Swapping residues in a nanobody against an archaeal DUF192 protein

The target is a DUF192 domain-containing protein from Archaea, possibly one domain of a longer chain. Its site combines strands with loops rich in aromatic and other nonpolar side chains.

Target sequence: MALNNFTYTDERNKKRAIKVKRVSVFSTGLMFKRNSSPLLFDMGEYRTFSIHSLFCPRFKALWLDTEKKVVKIIDVKPWKLNLRGEGRYLLEIPLK

Starting nanobody, 118 residues: QVQLVESGGGLVQAGGSLRLSCVVSGSIPGIVVEGWYRQAPGKQRELVAAIYSGSRTYYVDSVKGRFTISKDNAKKTVYLQMNSLKPEDTADYFCNLIDVKGGNQIVWGQGTQVTVSS

In silico complex, binder last:
Amino acid sequence: MALNNFTYTDERNKKRAIKVKRVSVFSTGLMFKRNSSPLLFDMGEYRTFSIHSLFCPRFKALWLDTEKKVVKIIDVKPWKLNLRGEGRYLLEIPLK
Amino acid sequence: QVQLVESGGGLVQAGGSLRLSCVVSGSIPGIVVEGWYRQAPGKQRELVAAIYSGSRTYYVDSVKGRFTISKDNAKKTVYLQMNSLKPEDTADYFCNLIDVKGGNQIVWGQGTQVTVSS
Repeated sequence: MALNNFTYTDERNKKRAIKVKRVSVFSTGLMFKRNSSPLLFDMGEYRTFSIHSLFCPRFKALWLDTEKKVVKIIDVKPWKLNLRGEGRYLLEIPLK
Repeated sequence: QVQLVESGGGLVQAGGSLRLSCVVSGSIPGIVVEGWYRQAPGKQRELVAAIYSGSRTYYVDSVKGRFTISKDNAKKTVYLQMNSLKPEDTADYFCNLIDVKGGNQIVWGQGTQVTVSS
């Protein structure tokens, strides 16, 4: 399990660095994960997509544009459907 | 296309039981979560129970120990066995299916009404 450094610009225009696991867009993500590292999804292009939190812990979801700037943040409670946003990247950070 | 059709709703006295069925037809994705949701008048639709690929289950606290979700893969049918029914269980019940590996597409059924009289 390899972690990568990922740099992004947060909603306050500050540079942030975080260690992430890069995952396929076809991954089940945080489903059934108790102590996962943050996950990074690369959609390949800027587009609208939805996420869910079925069988997931609570997490913070960040939609990032092509320049890796945060464009939307949701504090995601478990058991939610159809949480919609636009971006190229999705960063999921487990919360406790 | 995937289609879901619920059945088994009706009028039942408190303490009674009902079994809801959700028949899934069409091309089913390989990895899915099926669920039962309910919506009472004037309230938002809420999760009742979910099942991951026929195995792992989840129940909202208010139905734990009374309701059981299950799946018959041969019949492509998801069930909700509802025991010890209470008036607060009165709602329209909807099944859904979500493709958790294929972009989180969601398909809903049309619903079946459950009315629990006191």

Every structure and outcome here is computed, so the verdicts reflect predicted interfaces and no measured affinity. Numbering runs sequentially along each chain, without an antibody scheme. Swapped residues always belong to the binder, and the residues they touch belong to the target. Each mutant is built on the running best, initially the starting nanobody, and compared with it.

The first mutant combines R56S and N104S. R56, in CDR2, rests on F32, while N104, in CDR3, lies against H52 and hydrogen-bonds to the S50 backbone. Should these swaps be adopted, the target is predicted to be held far more weakly. No reliable pose emerges, so neither swap can be singled out.

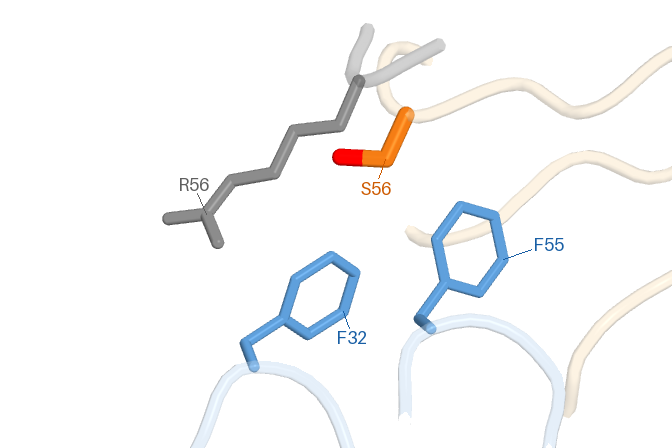
R56S near target F32 and F55, with the old side chain gray, the new one orange and the target's residues blue. These views use one predicted model apiece and draw its polar contacts as dashes; the description keeps to bonds found in a majority of the models.

The next mutant pairs N104S with V100T, where the CDR3 valine contacts M31 and H52. The predicted affinity trails that of the running best. Both new side chains only graze the target, and binder K101 leaves T28. Shortening one residue and making the other polar may loosen the loop.

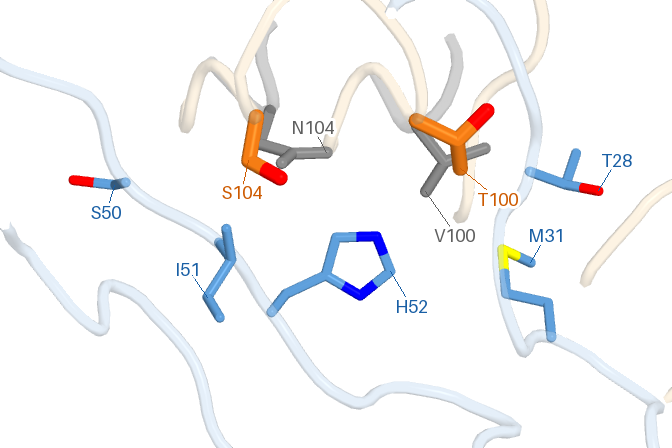
V100T and N104S with target T28, M31, S50, I51 and H52.

N96H and I106L also alter CDR3. N96 brushes L81, and I106 sits against L81 and N82. With these swaps, the binder likely ranks far below the running best. L106 keeps only N82, and binder N104 loses its hold on S50 and H52. K101 gains a salt bridge to E92, which apparently cannot compensate.

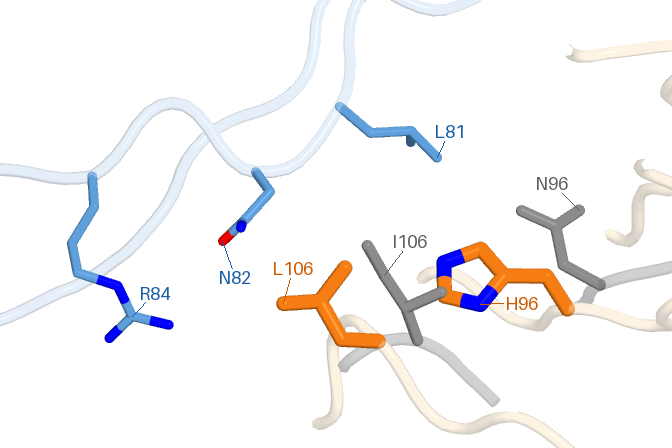
I106L and N96H with target L81, N82 and R84.

R56S now comes with I106D, changing the residues that meet F32 and the L81–N82 stretch. The pair is expected to weaken the complex greatly. The model cannot place the binder with confidence. A carboxylate beside a leucine is a plausible cost, though it is not tested alone.

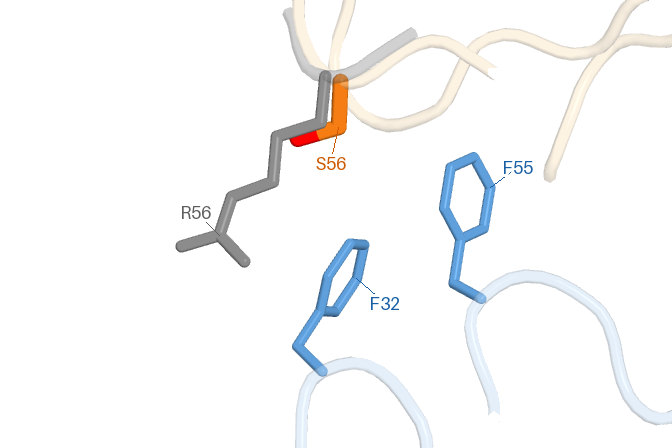
R56S beside target F32 and F55.

K101P replaces the CDR3 lysine that leans on T28. Should it be adopted, the modelled hold on the target becomes far weaker. There is no dependable pose to inspect. Proline restricts the backbone, perhaps in a way that this version of the loop cannot accommodate.

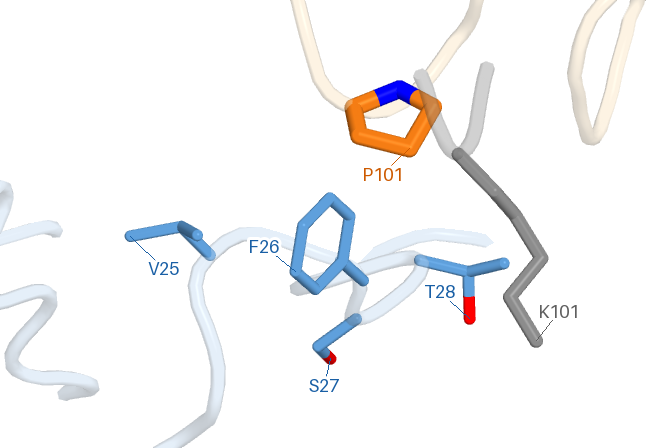
K101P beside target V25, F26, S27 and T28.

I51T and R56W change CDR2, where binder I51 has no steady contact and R56 touches F32. The computed affinity falls far short of the running best. W56 reaches both F32 and F55, T51 skims F55, and K101 loses T28. The added aromatic contact does not explain the drop, which might stem from a polar residue at 51 unsettling the binder's own packing.

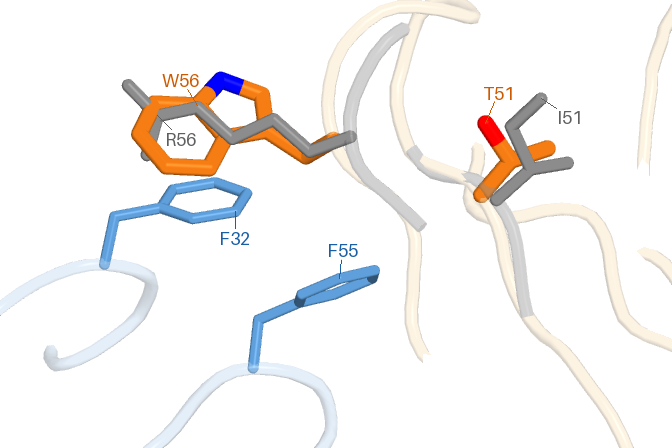
R56W and I51T with target F32 and F55.

Y52L and V100S come next. Y52, in CDR2, nestles among M31, F32 and F55, and V100 meets M31 and H52. This mutant likely ranks far below the running best as a binder. Its pose is uncertain, but both swaps remove nonpolar surface that faced M31.

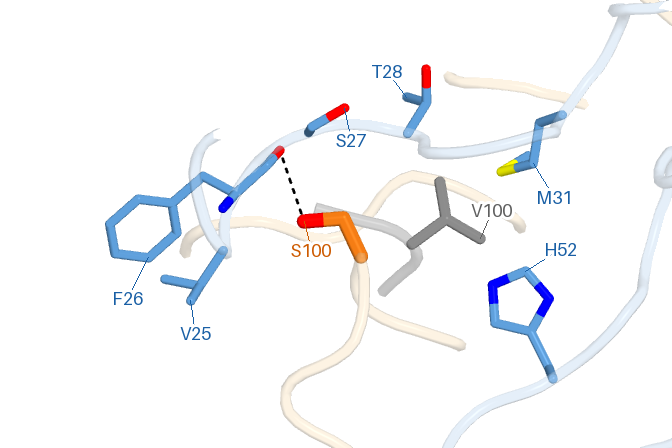
V100S with target V25, F26, S27, T28, M31 and H52.

Y58L changes the CDR2 tyrosine that lies against F55 and W79. It is expected to weaken the complex sharply. No convincing arrangement is found. Since the swap stands alone, it suggests that leucine cannot replace a flat ring against these aromatic partners.

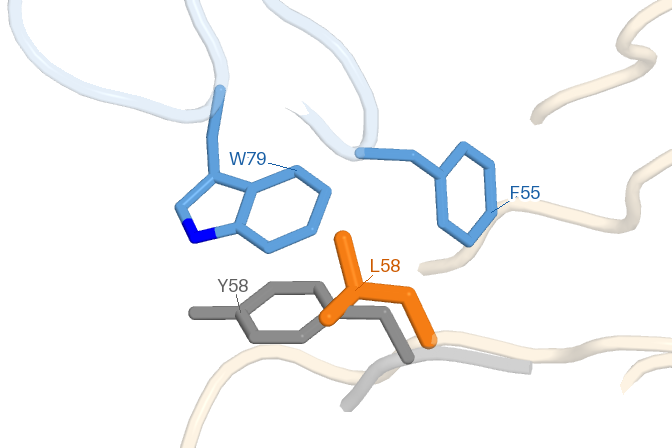
Y58L with target F55 and W79.

G102V adds a side chain to a CDR3 position with no steady target contact. Should it be adopted, the target is predicted to be held more tightly. V102 settles among V25, F41, M43, F49 and L90 and forms a backbone hydrogen bond with V25. The loop's contacts shift: binder G103 pairs with the S50 backbone and V100 bonds to H52, while K101 and N104 lose their earlier grips. Filling a hydrophobic pocket probably drives the gain, and this mutant becomes the running best.

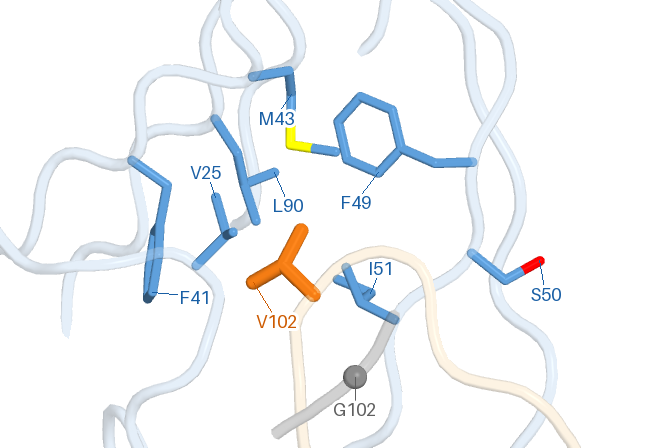
G102V with target V25, F41, M43, F49, I51 and L90, the old binder laid onto the new pose.

G103R replaces the glycine now paired with the S50 backbone. The predicted affinity trails that of the running best. That hydrogen bond disappears, the arginine lands against target R47, and V102 loses L90. Repulsion between like charges and the loss of glycine's flexibility may both contribute.

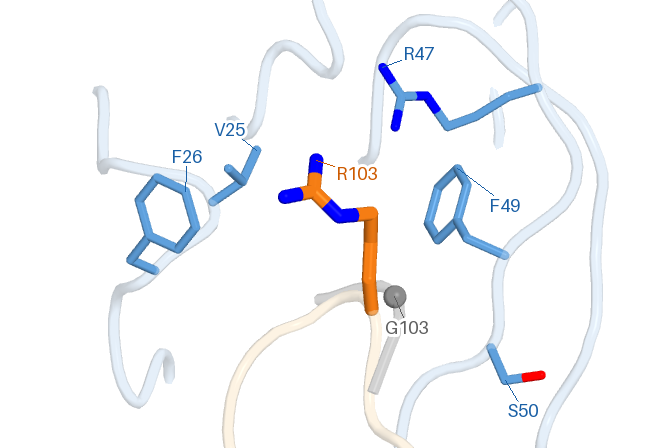
G103R with target V25, F26, R47, F49 and S50.

K101P and N104S are now tried together. In the running best, K101 touches F26, and N104 only brushes S50, I51 and H52. With both swaps, the binder likely ranks above the running best. P101 fits against T28, M31 and H52 and makes a backbone hydrogen bond with H52. S104 bonds to the S50 backbone, and binder D99 bonds to H52. V100 trades M31 and H52 for F26, while V102 gives up its V25 bond and reaches target I51.

Both swaps appeared in losing mutants before, so they may depend on V102 anchoring the loop, or on each other. Both are carried forward.

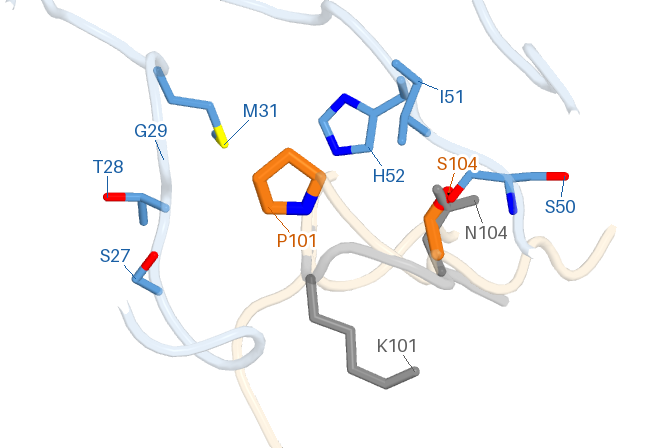
K101P and N104S with target T28, M31, S50, I51 and H52, the old binder laid onto the new pose.

A50V and V102Y enlarge two residues. A50, in CDR2, touches F55, and V102 sits among F41, M43, F49, I51 and L90. The pair is expected to weaken the complex greatly. V50 keeps F55, but Y102 misses F49, I51 and L90, and the bond from D99 to H52 is lost. Tyrosine may be too bulky to seat in the pocket.

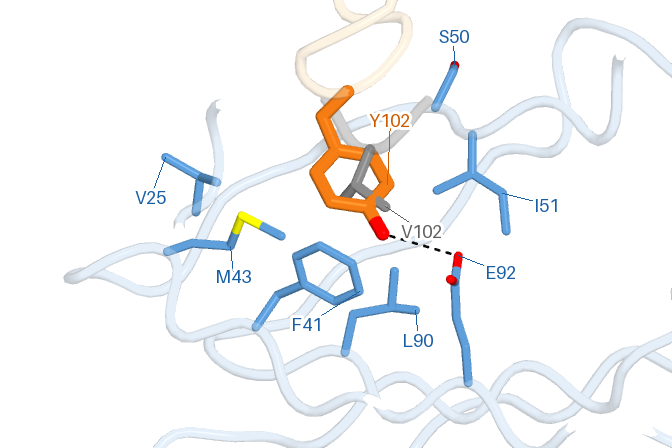
V102Y with target V25, F41, M43, I51 and L90.

A50F and T57Y add rings to CDR2, where A50 contacts F55 and T57 grazes it. Should they be adopted, the target is predicted to be held more weakly. F50 spreads over L54, F55 and W79, while Y57 remains marginal. The contacts do not account for the decline.

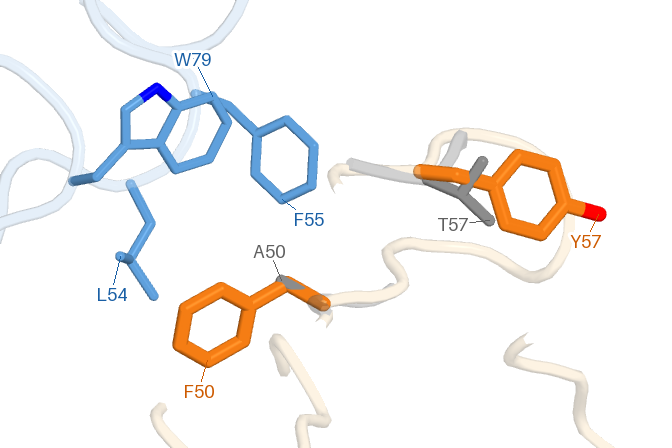
A50F and T57Y with target L54, F55 and W79.

I51W changes a CDR2 residue that only skims F55. Its computed affinity is below that of the running best. Tryptophan makes no closer contact, so any cost probably comes from crowding within the nanobody.

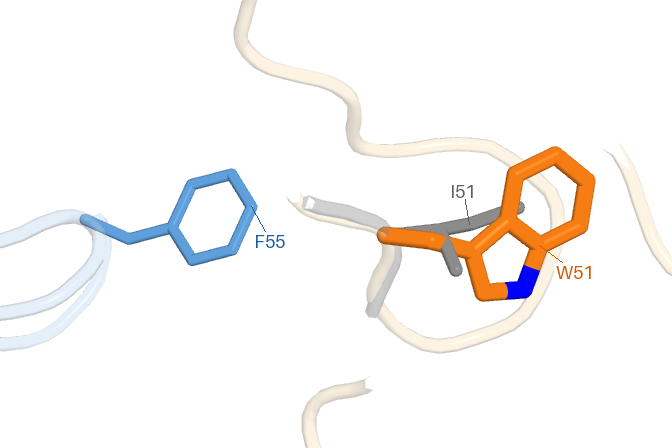
I51W beside target F55.

I31L and V100S follow. I31, in CDR1, lies against S27 and T28, and V100 against F26. With these swaps, the binder likely ranks below the running best. L31 keeps both partners, but S100 makes only glancing contacts and S104 loses a hydrogen bond to S50. Like the other mutants with a polar residue at 100, this one hints that nonpolar contact matters there, although none isolates the position.

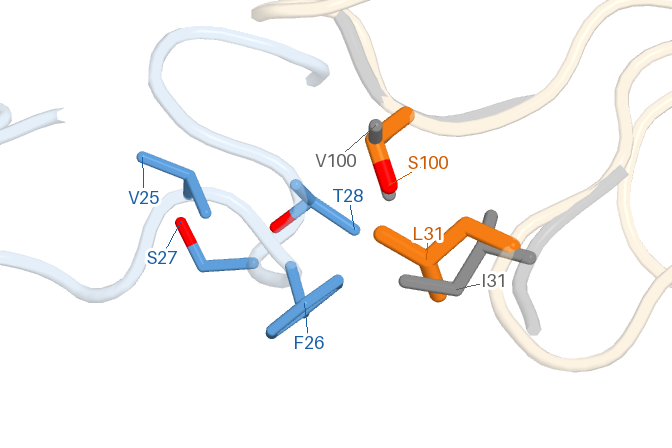
I31L and V100S with target V25, F26, S27 and T28.

N96S and P101L alter a residue that brushes L81 and the proline that meets T28, M31 and H52. They are expected to weaken the complex severely. S96 has no steady partner, and L101 contacts F26 instead of the proline's neighbors. The hydrogen bonds from positions 99 and 101 to H52 vanish, suggesting that proline was holding this loop in a useful shape.

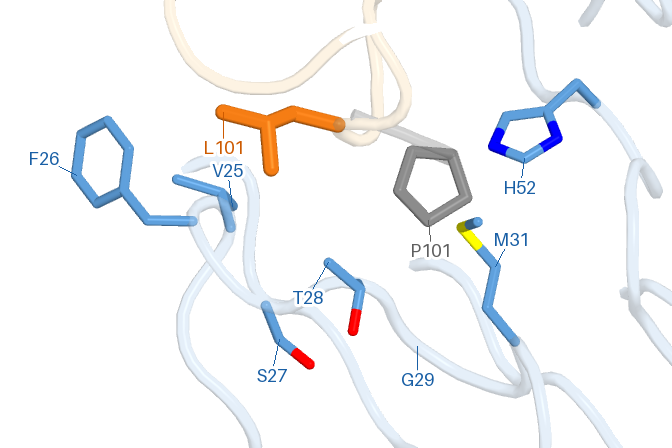
P101L with target F26, T28, M31 and H52.

V102T replaces a methyl group with a hydroxyl in the pocket of F41, M43, F49, I51 and L90. Should it be adopted, the modelled hold becomes far weaker. No trustworthy pose remains. Threonine is nearly valine's shape, so the likely problem is burying a polar group among nonpolar side chains.

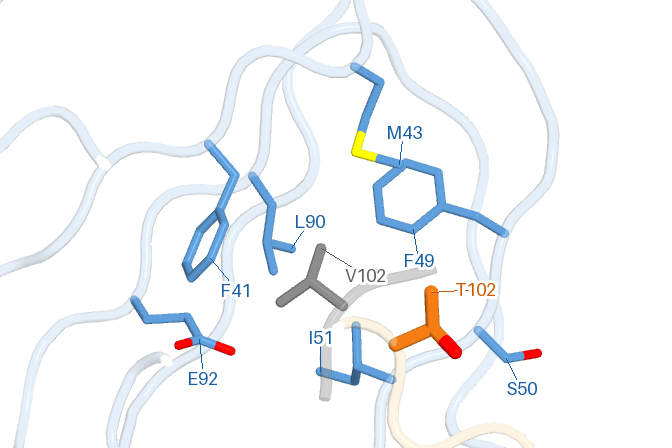
V102T with target F41, M43, F49, I51 and L90, the variant laid onto the earlier design's pose.

R56S is next paired with I98V. R56 touches F32, and I98, in CDR3, touches H52. The predicted affinity exceeds that of the running best. S56 still meets F32, and V98 contacts L54 and L81 as well as H52. The smaller valine may let the loop sit closer, though credit cannot be divided between the swaps. The long arginine is evidently dispensable in this setting, and both swaps are kept.

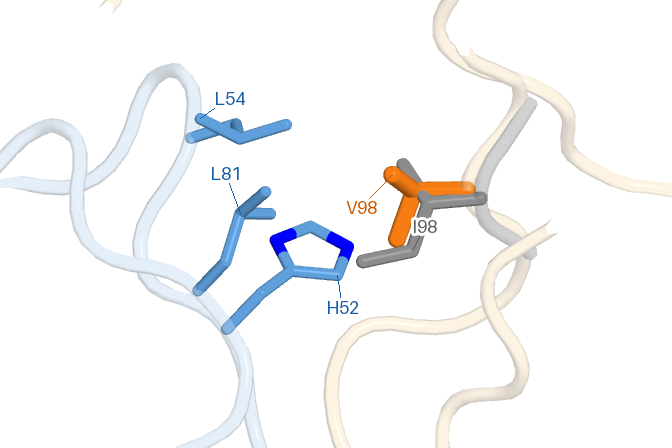
I98V with target H52, L54 and L81.

Y58G and V102A trim the tyrosine against F55 and W79 and the valine against F41, F49, I51 and L90. This mutant likely ranks below the running best as a binder. G58 scarcely reaches its partners, and A102 retains only F41. Both swaps probably leave nonpolar surface uncovered.

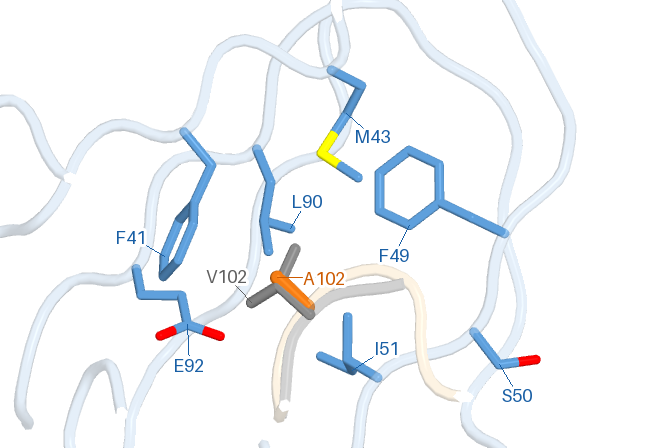
V102A with target F41, F49, I51 and L90.

The best design overall carries R56S, I98V, K101P, G102V and N104S. It is predicted to bind far better than the starting nanobody, with a confidently modelled interface.

Final sequence: QVQLVESGGGLVQAGGSLRLSCVVSGSIPGIVVEGWYRQAPGKQRELVAAIYSGSSTYYVDSVKGRFTISKDNAKKTVYLQMNSLKPEDTADYFCNLVDVPVGSQIVWGQGTQVTVSS

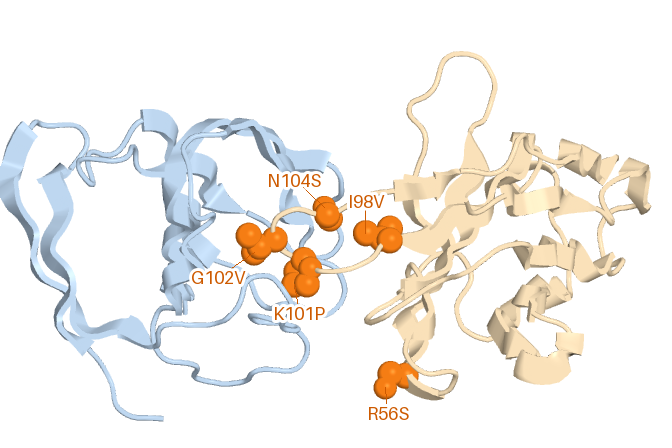
The final complex, with the target pale blue, the binder pale orange and the side chains that differ from the start as orange spheres.

Against this target, the predictions favor a CDR3 that places a compact hydrophobic side chain, valine at 102, among target F41, F49, I51 and L90. Around it they favor backbone hydrogen bonds to target S50 and H52, made by binder D99, P101, G103 and S104, with the proline suiting the loop only once V102 and S104 are present. Nonpolar binder residues cover the nearby surface: V100 on F26, V98 on H52, L54 and L81, and I106 on L81.

On the aromatic patch of target F32, F55 and W79, the predictions favor keeping the binder's Y52 and Y58, while a small residue suffices at 56. They disfavor a hydroxyl at 102 and arginine at 103 near target R47. With less certainty, they also disfavor a larger or smaller residue at 102, polar residues at 100 and extra bulk in CDR2.